Minibinder edits against ribosomal protein L7ae

The target was 50S ribosomal protein L7ae from a Nitrosopumilales archaeon, possibly one domain of it: MAKILEKAVKDGMKEGKCIMGTKQAITSVKNSKLIVLSNSIPQDALEKIRGAAKNGKVSTIDFNGSSVELGKLCGVQYRVSTLSLSSMNESDLKSILKESKREVE

The starting design was a 90-residue minibinder: SLIERLSPAQRRRLAEVLRELLAEARREGYFEDEMPDPAGLSDDSAIRAFAGRGPMPWEALREIIAVLNEPDYERQARRIYRRHRRRAQQ

In silico complex, binder last:
């Protein structure tokens, strides 16, 4: 997960395909391919983004790290609780989702 | 990428105006995130913070970059950002 997801995030940041922020991810859900959730996201925000993702039929994954670690992955000096990817390689998406499922159980 | 092609002077000018716009957006509640005071961000972090806020800021960024060499780029950047923000609110 970390290597494929890390590459997808880095590539997306270079091309304007990443959306940082829970509010922004919710409003842009129809244009999202994958939503990445930190393990430190507040519960009420988590419920809102999961509901939006379900309605928009967008996959979510739980990032194995805090919002600090997700912020570092995005290359910023602050916390990022939610990250949306507006496009990504379909093969990479499938690989990320498979790894996320294994890590949960 | 568009940002990687900027000269050092253009990158500095871009970061300066983007810190101002991020501060404006933060005060208006447009960005609800855990972003700190934009004045404290490095040039690269300010640019990434703005570019990574969705389609509206990305489209505004592309237009702002196009005017960075103009003497009144700060005023033009504010106008560009506010026009895009107003459109996104509708």
């Amino acid at each position: 997960m970390a290597k494929i997801l890390e590459k997808a995030v880095k590539d997306g940041m270079k091309e304007g395909k990443c959306i940082m922020g829970t509010k922004q991810a919710i409003t842009s859900v129809k244009n999202s391919k994958l939503i990445v959730l930190s393990n430190s996201i507040p519960q009420d925000a988590l419920e809102k983004i999961r509901g939006a993702a379900k309605n928009g039929k967008v996959s979510t994954i739980d990032f194995n790290g805090s919002s600090v670690e997700l912020g570092k992955l995005c290359g910023v000096q602050y916390r990022v609780s939610t990250l949306s990817l507006s496009s990504m390689n379909e093969s990479d998406l499938k690989s990320i989702l498979k790894e996320s499922k294994r890590e949960v159980e | 990428s568009l940002i990687e092609r900027l000269s050092p002077a253009q990158r500095r000018r871009l970061a300066e105006v983007l810190r101002e716009l991020l501060a404006e957006a933060r005060r208006e509640g447009y960005f609800e995130d855990e972003m700190p005071d934009p004045a404290g961000l490095s040039d690269d972090s300010a640019i990434r913070a703005f570019a990574g806020r969705g389609p509206m800021p990305w489209e505004a960024l592309r237009e702002i970059i196009a005017v960075l060499n103009e003497p009144d780029y700060e005023r033009q950047a504010r106008r560009i950002y506010r026009r895009h923000r107003r459109r996104a609110q509708q």

The site spanned target residues Met13 to Gln24 and the stretch from Gly75 to Ser81, much of it loop. The binder met it mainly with a long loop and its second helix. All structures and binding outcomes here were computer predictions, not measurements. Each trial edited the binder and was compared with the template, the best design up to then.

The first trial, p.Glu34Phe/p.Ala49Phe, was predicted to diminish binding sharply. In the template, loop residue Glu34 hydrogen-bonded to target Ser81, and Ala49 in helix 2 rested against target Tyr78. The variant could not be placed reliably. Phenylalanine lacks a polar tip to replace Glu34's and may have been too bulky at 49.

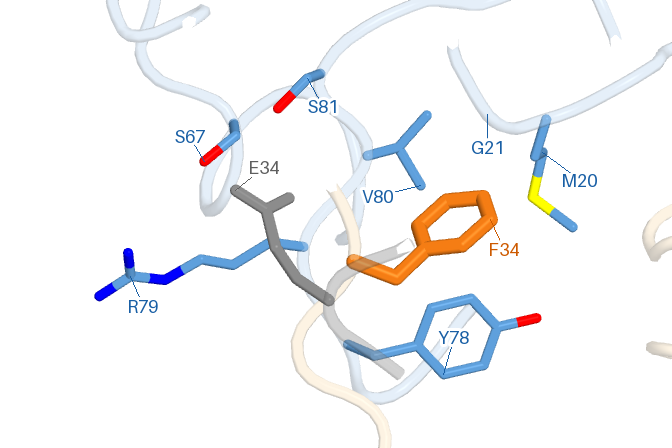
The p.Glu34Phe edit near target Arg79, Val80 and Ser81, with the old side chain gray, the new one orange and target residues blue. Here and below, any dashes link polar atoms that lie close in one sampled model; the text counts only contacts that most of the models share.

With p.Glu4Asp/p.Glu32Pro, the design underperformed in silico. Both residues lay in loops: Glu4 had grazed target Lys14, while Glu32 had leaned on target Lys23 and hydrogen-bonded to its backbone. The new arrangement was uncertain, but aspartate shortens the reach and proline cannot donate a hydrogen bond.

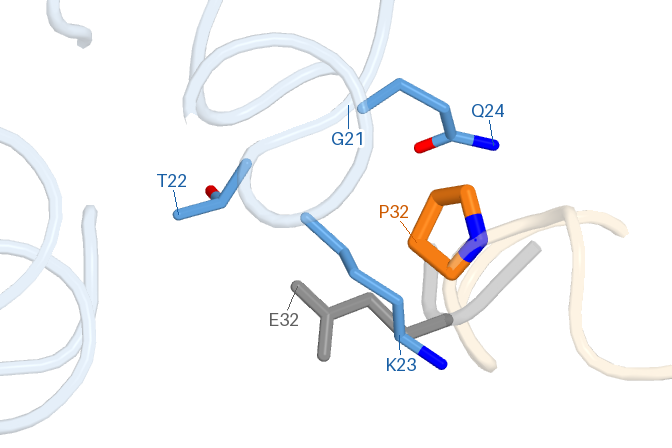
The p.Glu32Pro edit beside target Thr22, Lys23 and Gln24.

The pair p.Tyr30Glu/p.Met35Pro left predicted binding about unchanged. Loop residue 30 lost its backbone hydrogen bond to target Gln24, and Pro35 did not keep methionine's contact with target Tyr78. Binder Phe31, Glu34 and Arg53 also lost contacts, while Glu4 settled against target Lys14. The contacts did not explain the even result, and the template stayed.

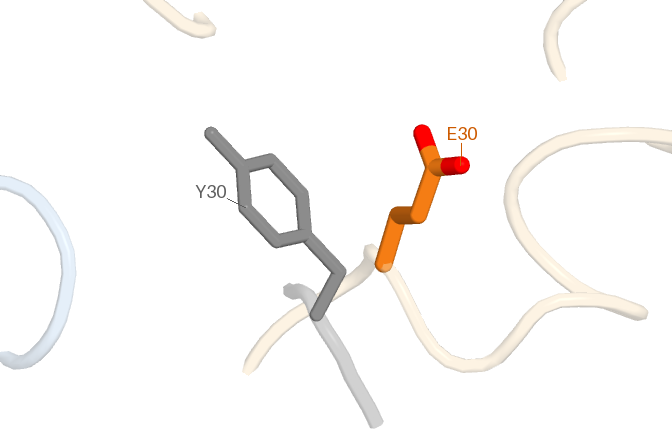
The p.Tyr30Glu edit, with no target residue near enough to draw.

Next, p.Tyr30Thr/p.Gly52Ile was predicted to impair binding and gave no dependable structure. Tyr30 had bonded to target Gln24 through its backbone, and Gly52 in helix 2 had made a backbone-to-backbone hydrogen bond with target Met20. So close an approach may have left no room for isoleucine's branched side chain.

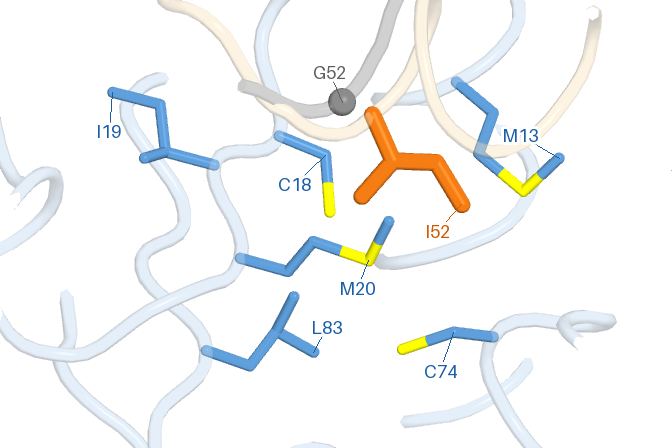
The p.Gly52Ile edit among target Met13, Cys18, Ile19 and Met20.

The p.Met35Leu/p.Ser45Tyr variant was far less likely to bind, by the model. Met35 had touched target Tyr78, and Ser45 in helix 2 had sat against target Gln77, hydrogen-bonding to its backbone. Tyrosine's hydroxyl sits much farther out than serine's and probably could not make that bond, though the variant's placement was unresolved.

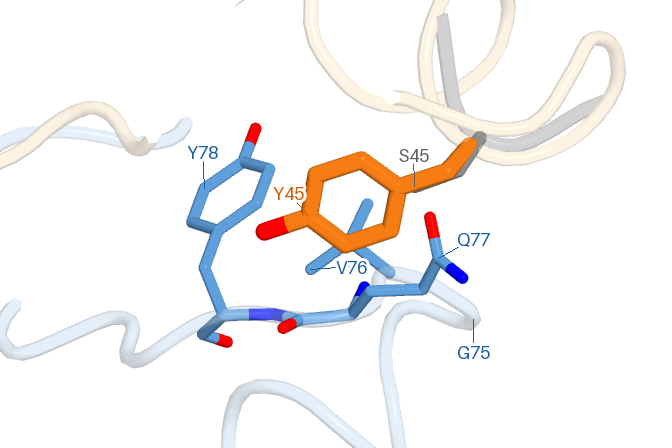
The p.Ser45Tyr edit, overlaid on the template's pose, near target Val76, Gln77 and Tyr78.

Binding was predicted to diminish with p.Gly52Gln/p.Trp58Glu, and the model settled on no clear complex. Glutamine again added a side chain where the binder met target Met20. Trp58 in helix 3 had covered target Glu15 and Gly16, so glutamate may have traded a broad contact for charge repulsion.

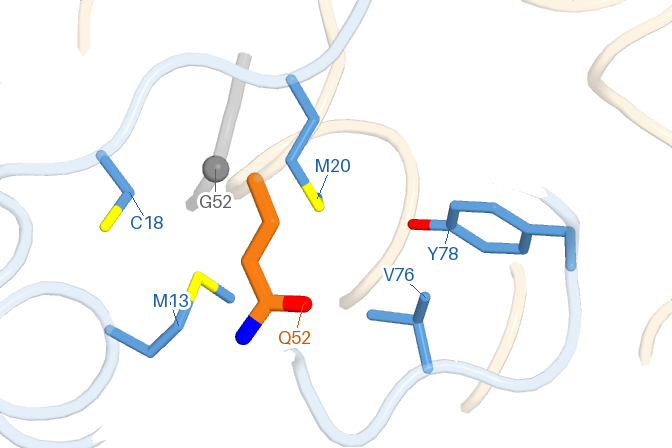
The p.Gly52Gln edit near target Met13, Cys18 and Met20.

The trial of p.Glu34Ala/p.Arg48Glu underperformed heavily in silico. Alanine could not supply Glu34's side-chain bond to target Ser81. Arg48 in helix 2 had lain against target Gly75 and hydrogen-bonded to its backbone, and glutamate cannot donate to a carbonyl as arginine can. With no trustworthy structure, either loss could have been responsible.

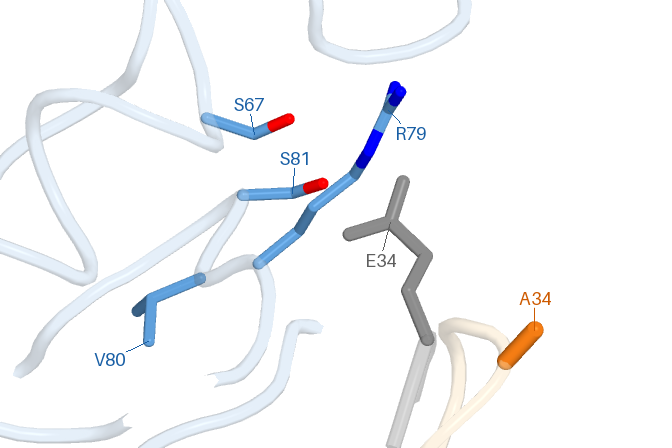
The p.Glu34Ala edit facing target Arg79, Val80 and Ser81.

By the model, p.Gly40Glu/p.Ala49Asp made the design less likely to bind. Loop residue Gly40 had only brushed target Gln77, whereas Ala49 had touched target Tyr78. The variant's position was uncertain, but burying a charge against that ring could have been costly.

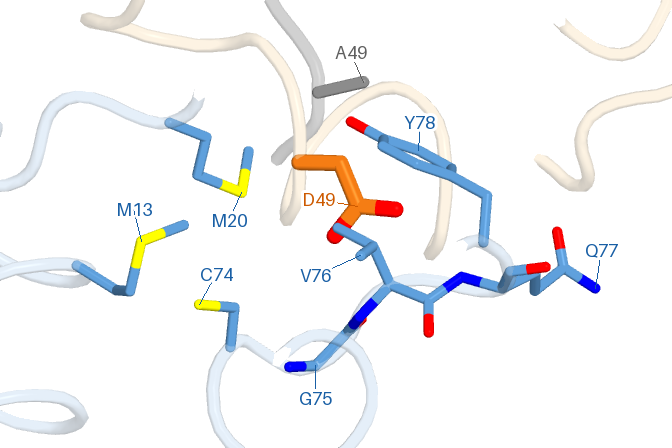
The p.Ala49Asp edit, overlaid on the template's pose, near target Met20, Val76 and Tyr78.

The edits p.Pro36Ala/p.Leu41Ile were predicted to impair binding severely, leaving no credible placement. Both original loop residues had nestled against target Tyr78. Alanine gives up proline's ring and rigidity, and isoleucine branches earlier than leucine, suggesting that shape mattered here as well as hydrophobicity.

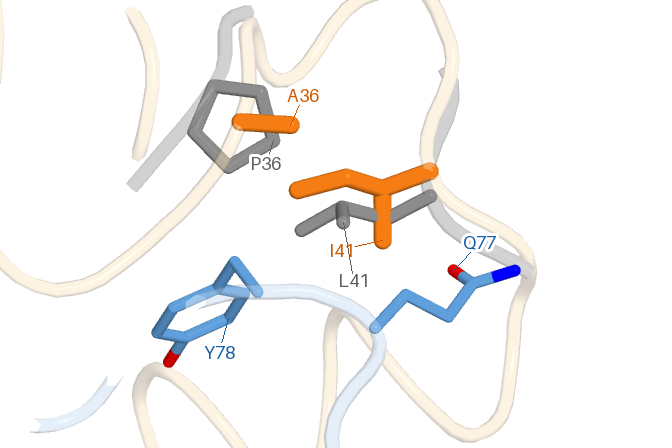
The p.Pro36Ala/p.Leu41Ile edits, overlaid on the template's pose, beside target Gln77 and Tyr78.

In silico, p.Ala51Leu/p.Gly52Tyr underperformed the template and yielded no reliable complex. Ala51 in helix 2 had skimmed target Cys18, next to Gly52's bond with target Met20. Branched, polar and aromatic replacements of Gly52 had now all fared worse, consistent with crowding, although each came with a second edit.

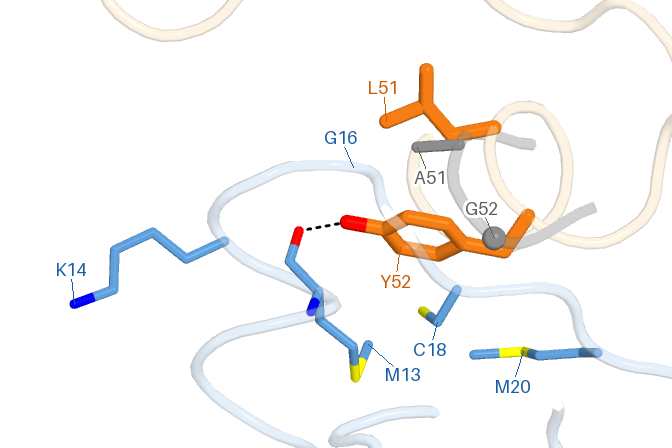
The p.Ala51Leu/p.Gly52Tyr edits near target Met13, Cys18 and Met20.

The combination p.Arg53Gln/p.Pro57Phe was predicted to boost binding greatly and became the template. In helix 2, Arg53 had hydrogen-bonded to target Tyr78; the shorter, neutral Gln53 bonded to target Gln24 instead, while binder Tyr30 lost its backbone bond to that residue. Position 57 in helix 3 had no lasting target contact before or after. The glutamine pairing may have helped, or removing proline may have steadied the helix; the trial could not separate them.

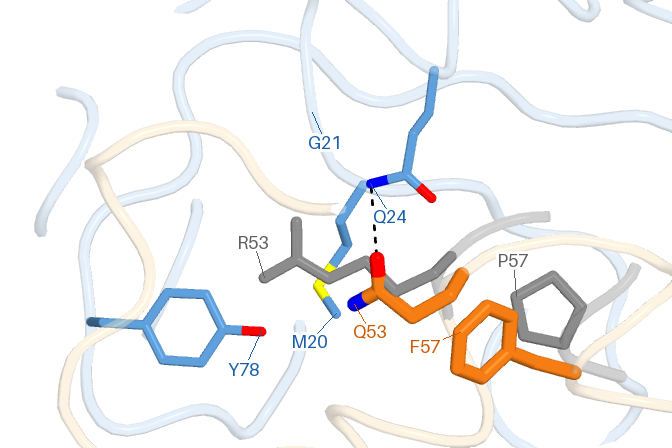
The p.Arg53Gln/p.Pro57Phe edits with target Met20, Gln24 and Tyr78.

Against this new template, p.Ser1Ala/p.Glu34Met was much less likely to bind, by the model. The N-terminal residue lost its faint contact with target Lys14. Met34 still lay along target Arg79 but lacked glutamate's hydrogen bond to Ser81, and binder Glu32 lost its bond to the target Lys23 backbone. A similar length was apparently no substitute for a carboxylate.

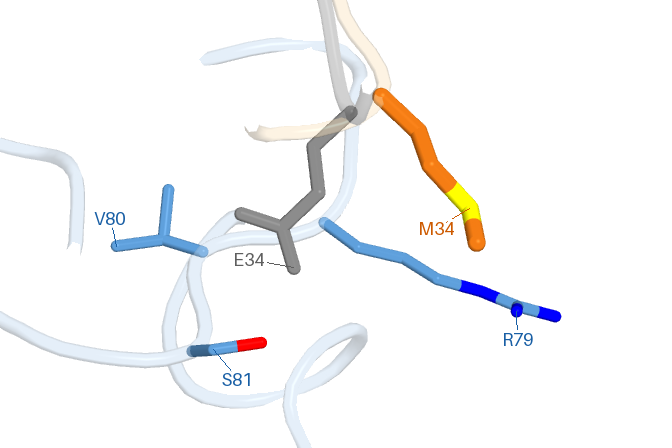
The p.Glu34Met edit beside target Arg79, Val80 and Ser81.

A steep drop in binding was predicted for p.Glu32Tyr/p.Glu34Met. Tyr32 kept contact with target Lys23 but lost Glu32's contact with Thr22 and its bonds to the backbones of both. Met34 again touched target Arg79 without bonding to Ser81. That repeated loss pointed to Glu34, though it was never edited alone.

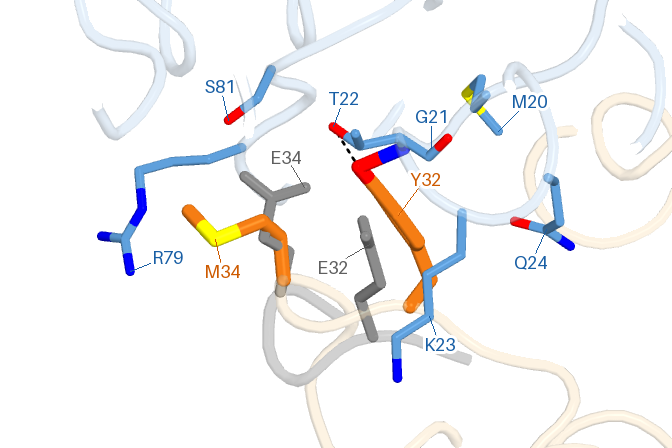
The p.Glu32Tyr/p.Glu34Met edits near target Thr22, Lys23, Arg79 and Ser81.

The p.Met35Asp/p.Trp58Tyr design underperformed by a wide margin in silico. Tyr58 kept tryptophan's contacts with target Glu15 and Gly16 and added a bond to the Lys14 backbone; binder Tyr30 and Arg48 also gained hydrogen bonds. However, Asp35 left target Tyr78 and only grazed Arg79, and Glu34 lost target Ser81. Disturbing the loop seemed to outweigh the gains.

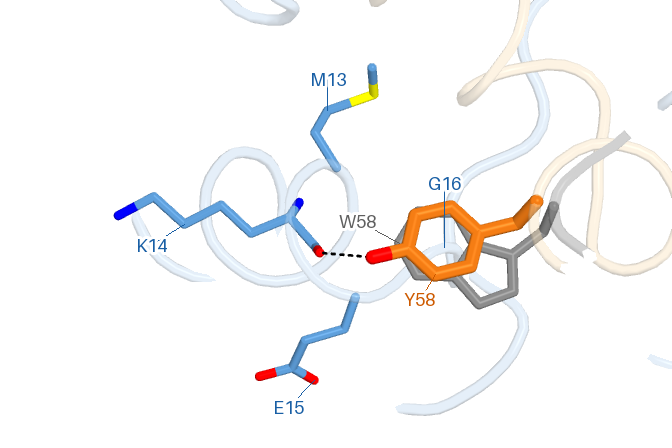
The p.Trp58Tyr edit beside target Lys14, Glu15 and Gly16.

With p.Met35Pro/p.Tyr73Phe, binding was predicted to improve markedly, and both edits joined the template. Pro35 kept methionine's contact with target Tyr78, while position 73 in helix 4 made no steady contact in either form. Binder Glu34 gained a backbone bond to target Gln24 and contact with Val80, and Ser1 met target Lys14, although Glu32 lost its bonds to target Thr22 and Lys23. Proline may have stiffened the loop usefully. Yet it had brought no net gain alongside p.Tyr30Glu on the earlier template, so any benefit probably depended on context, and Phe73 may have contributed.

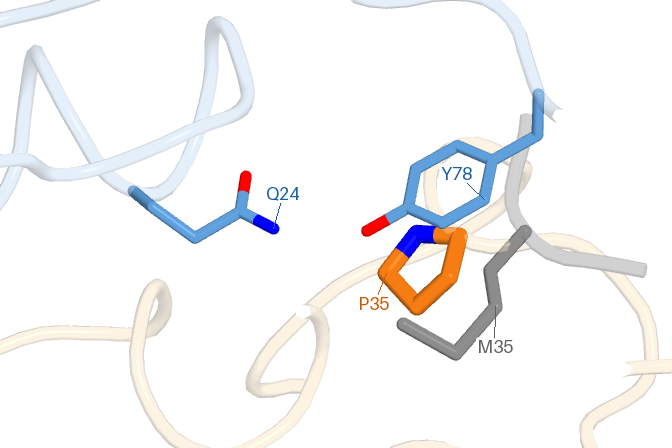
The p.Met35Pro edit with target Gln24 and Tyr78.

The model rated p.Gly29Tyr/p.Glu34Ser far less likely to bind and could not place it firmly. Loop residue Gly29 had bonded through its backbone to target Lys23, perhaps in a conformation that tyrosine disfavors. Glu34 had lain along target Arg79, Val80 and Ser81, bonding to Ser81's side chain and backbone. Serine, though polar, was probably too short to do this.

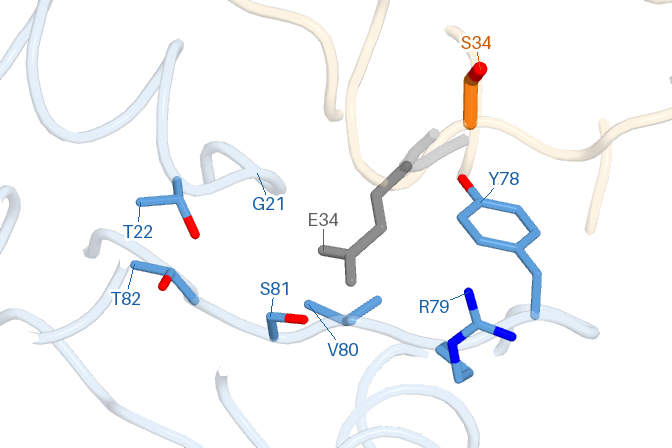
The p.Glu34Ser edit near target Arg79, Val80 and Ser81.

The edits p.Leu41Ile/p.Arg48Trp were predicted to diminish binding strongly. Ile41 lost leucine's contact with target Tyr78 and only brushed Gln77. Trp48 touched target Met13, Lys14 and Gly75 but gave up arginine's contact with Val76 and its bond to the Gly75 backbone. Binder Glu34 also lost its hold on target Gln24, Arg79 and Val80, suggesting that the disruption spread along the loop.

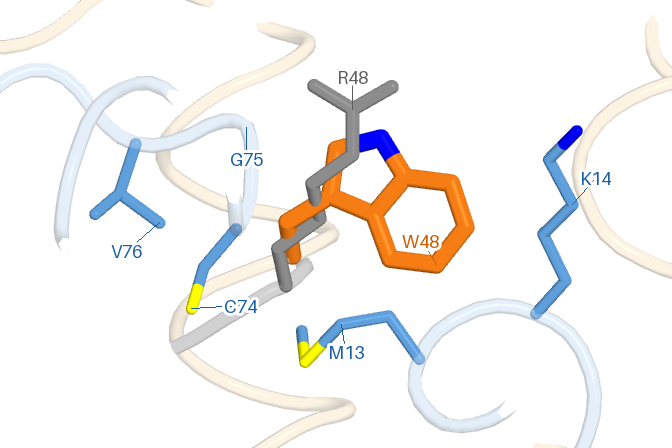
The p.Arg48Trp edit near target Met13, Lys14, Gly75 and Val76.

The best design overall carried p.Met35Pro/p.Arg53Gln/p.Pro57Phe/p.Tyr73Phe and far outperformed the start in silico, with a confidently modelled interface: SLIERLSPAQRRRLAEVLRELLAEARREGYFEDEPPDPAGLSDDSAIRAFAGQGPMFWEALREIIAVLNEPDFERQARRIYRRHRRRAQQ

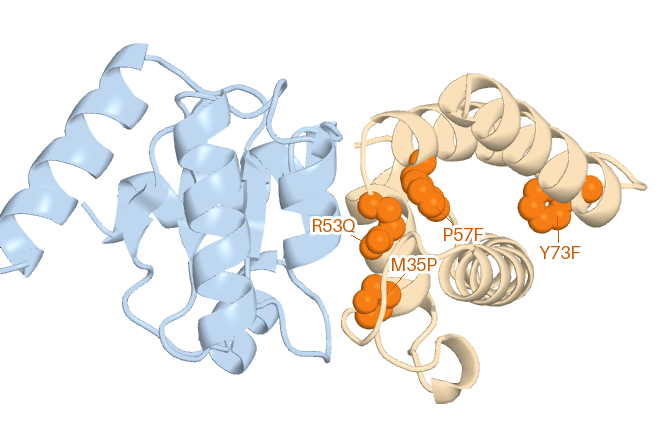
The whole final complex, with the target pale blue, the binder pale orange and side chains that differ from the start as orange spheres.

The predictions favored surrounding target Tyr78 with compact nonpolar side chains: binder Pro35, Pro36, Leu41 and Ala49. Around these they favored polar groups of the right reach, with Glu34 for target Ser81, Ser42 and Ser45 for Gln77, Arg48 for the Gly75 backbone and Gln53 for Gln24. Binder Gly52 and Gly29 made backbone bonds to target Met20 and Lys23. At the edges, binder Trp58 covered target Glu15 and Gly16, Phe31 touched Gln24, and Glu4 formed a salt bridge with Lys14.

The predictions argued against replacing Glu34 or Arg48, adding a side chain at 52, adding bulk at 45 or 49, placing aspartate at 35 or 49, and using isoleucine at 41. Because the edits came in pairs, these preferences remained inferences, best supported at positions 34 and 52, where several different replacements all fared worse.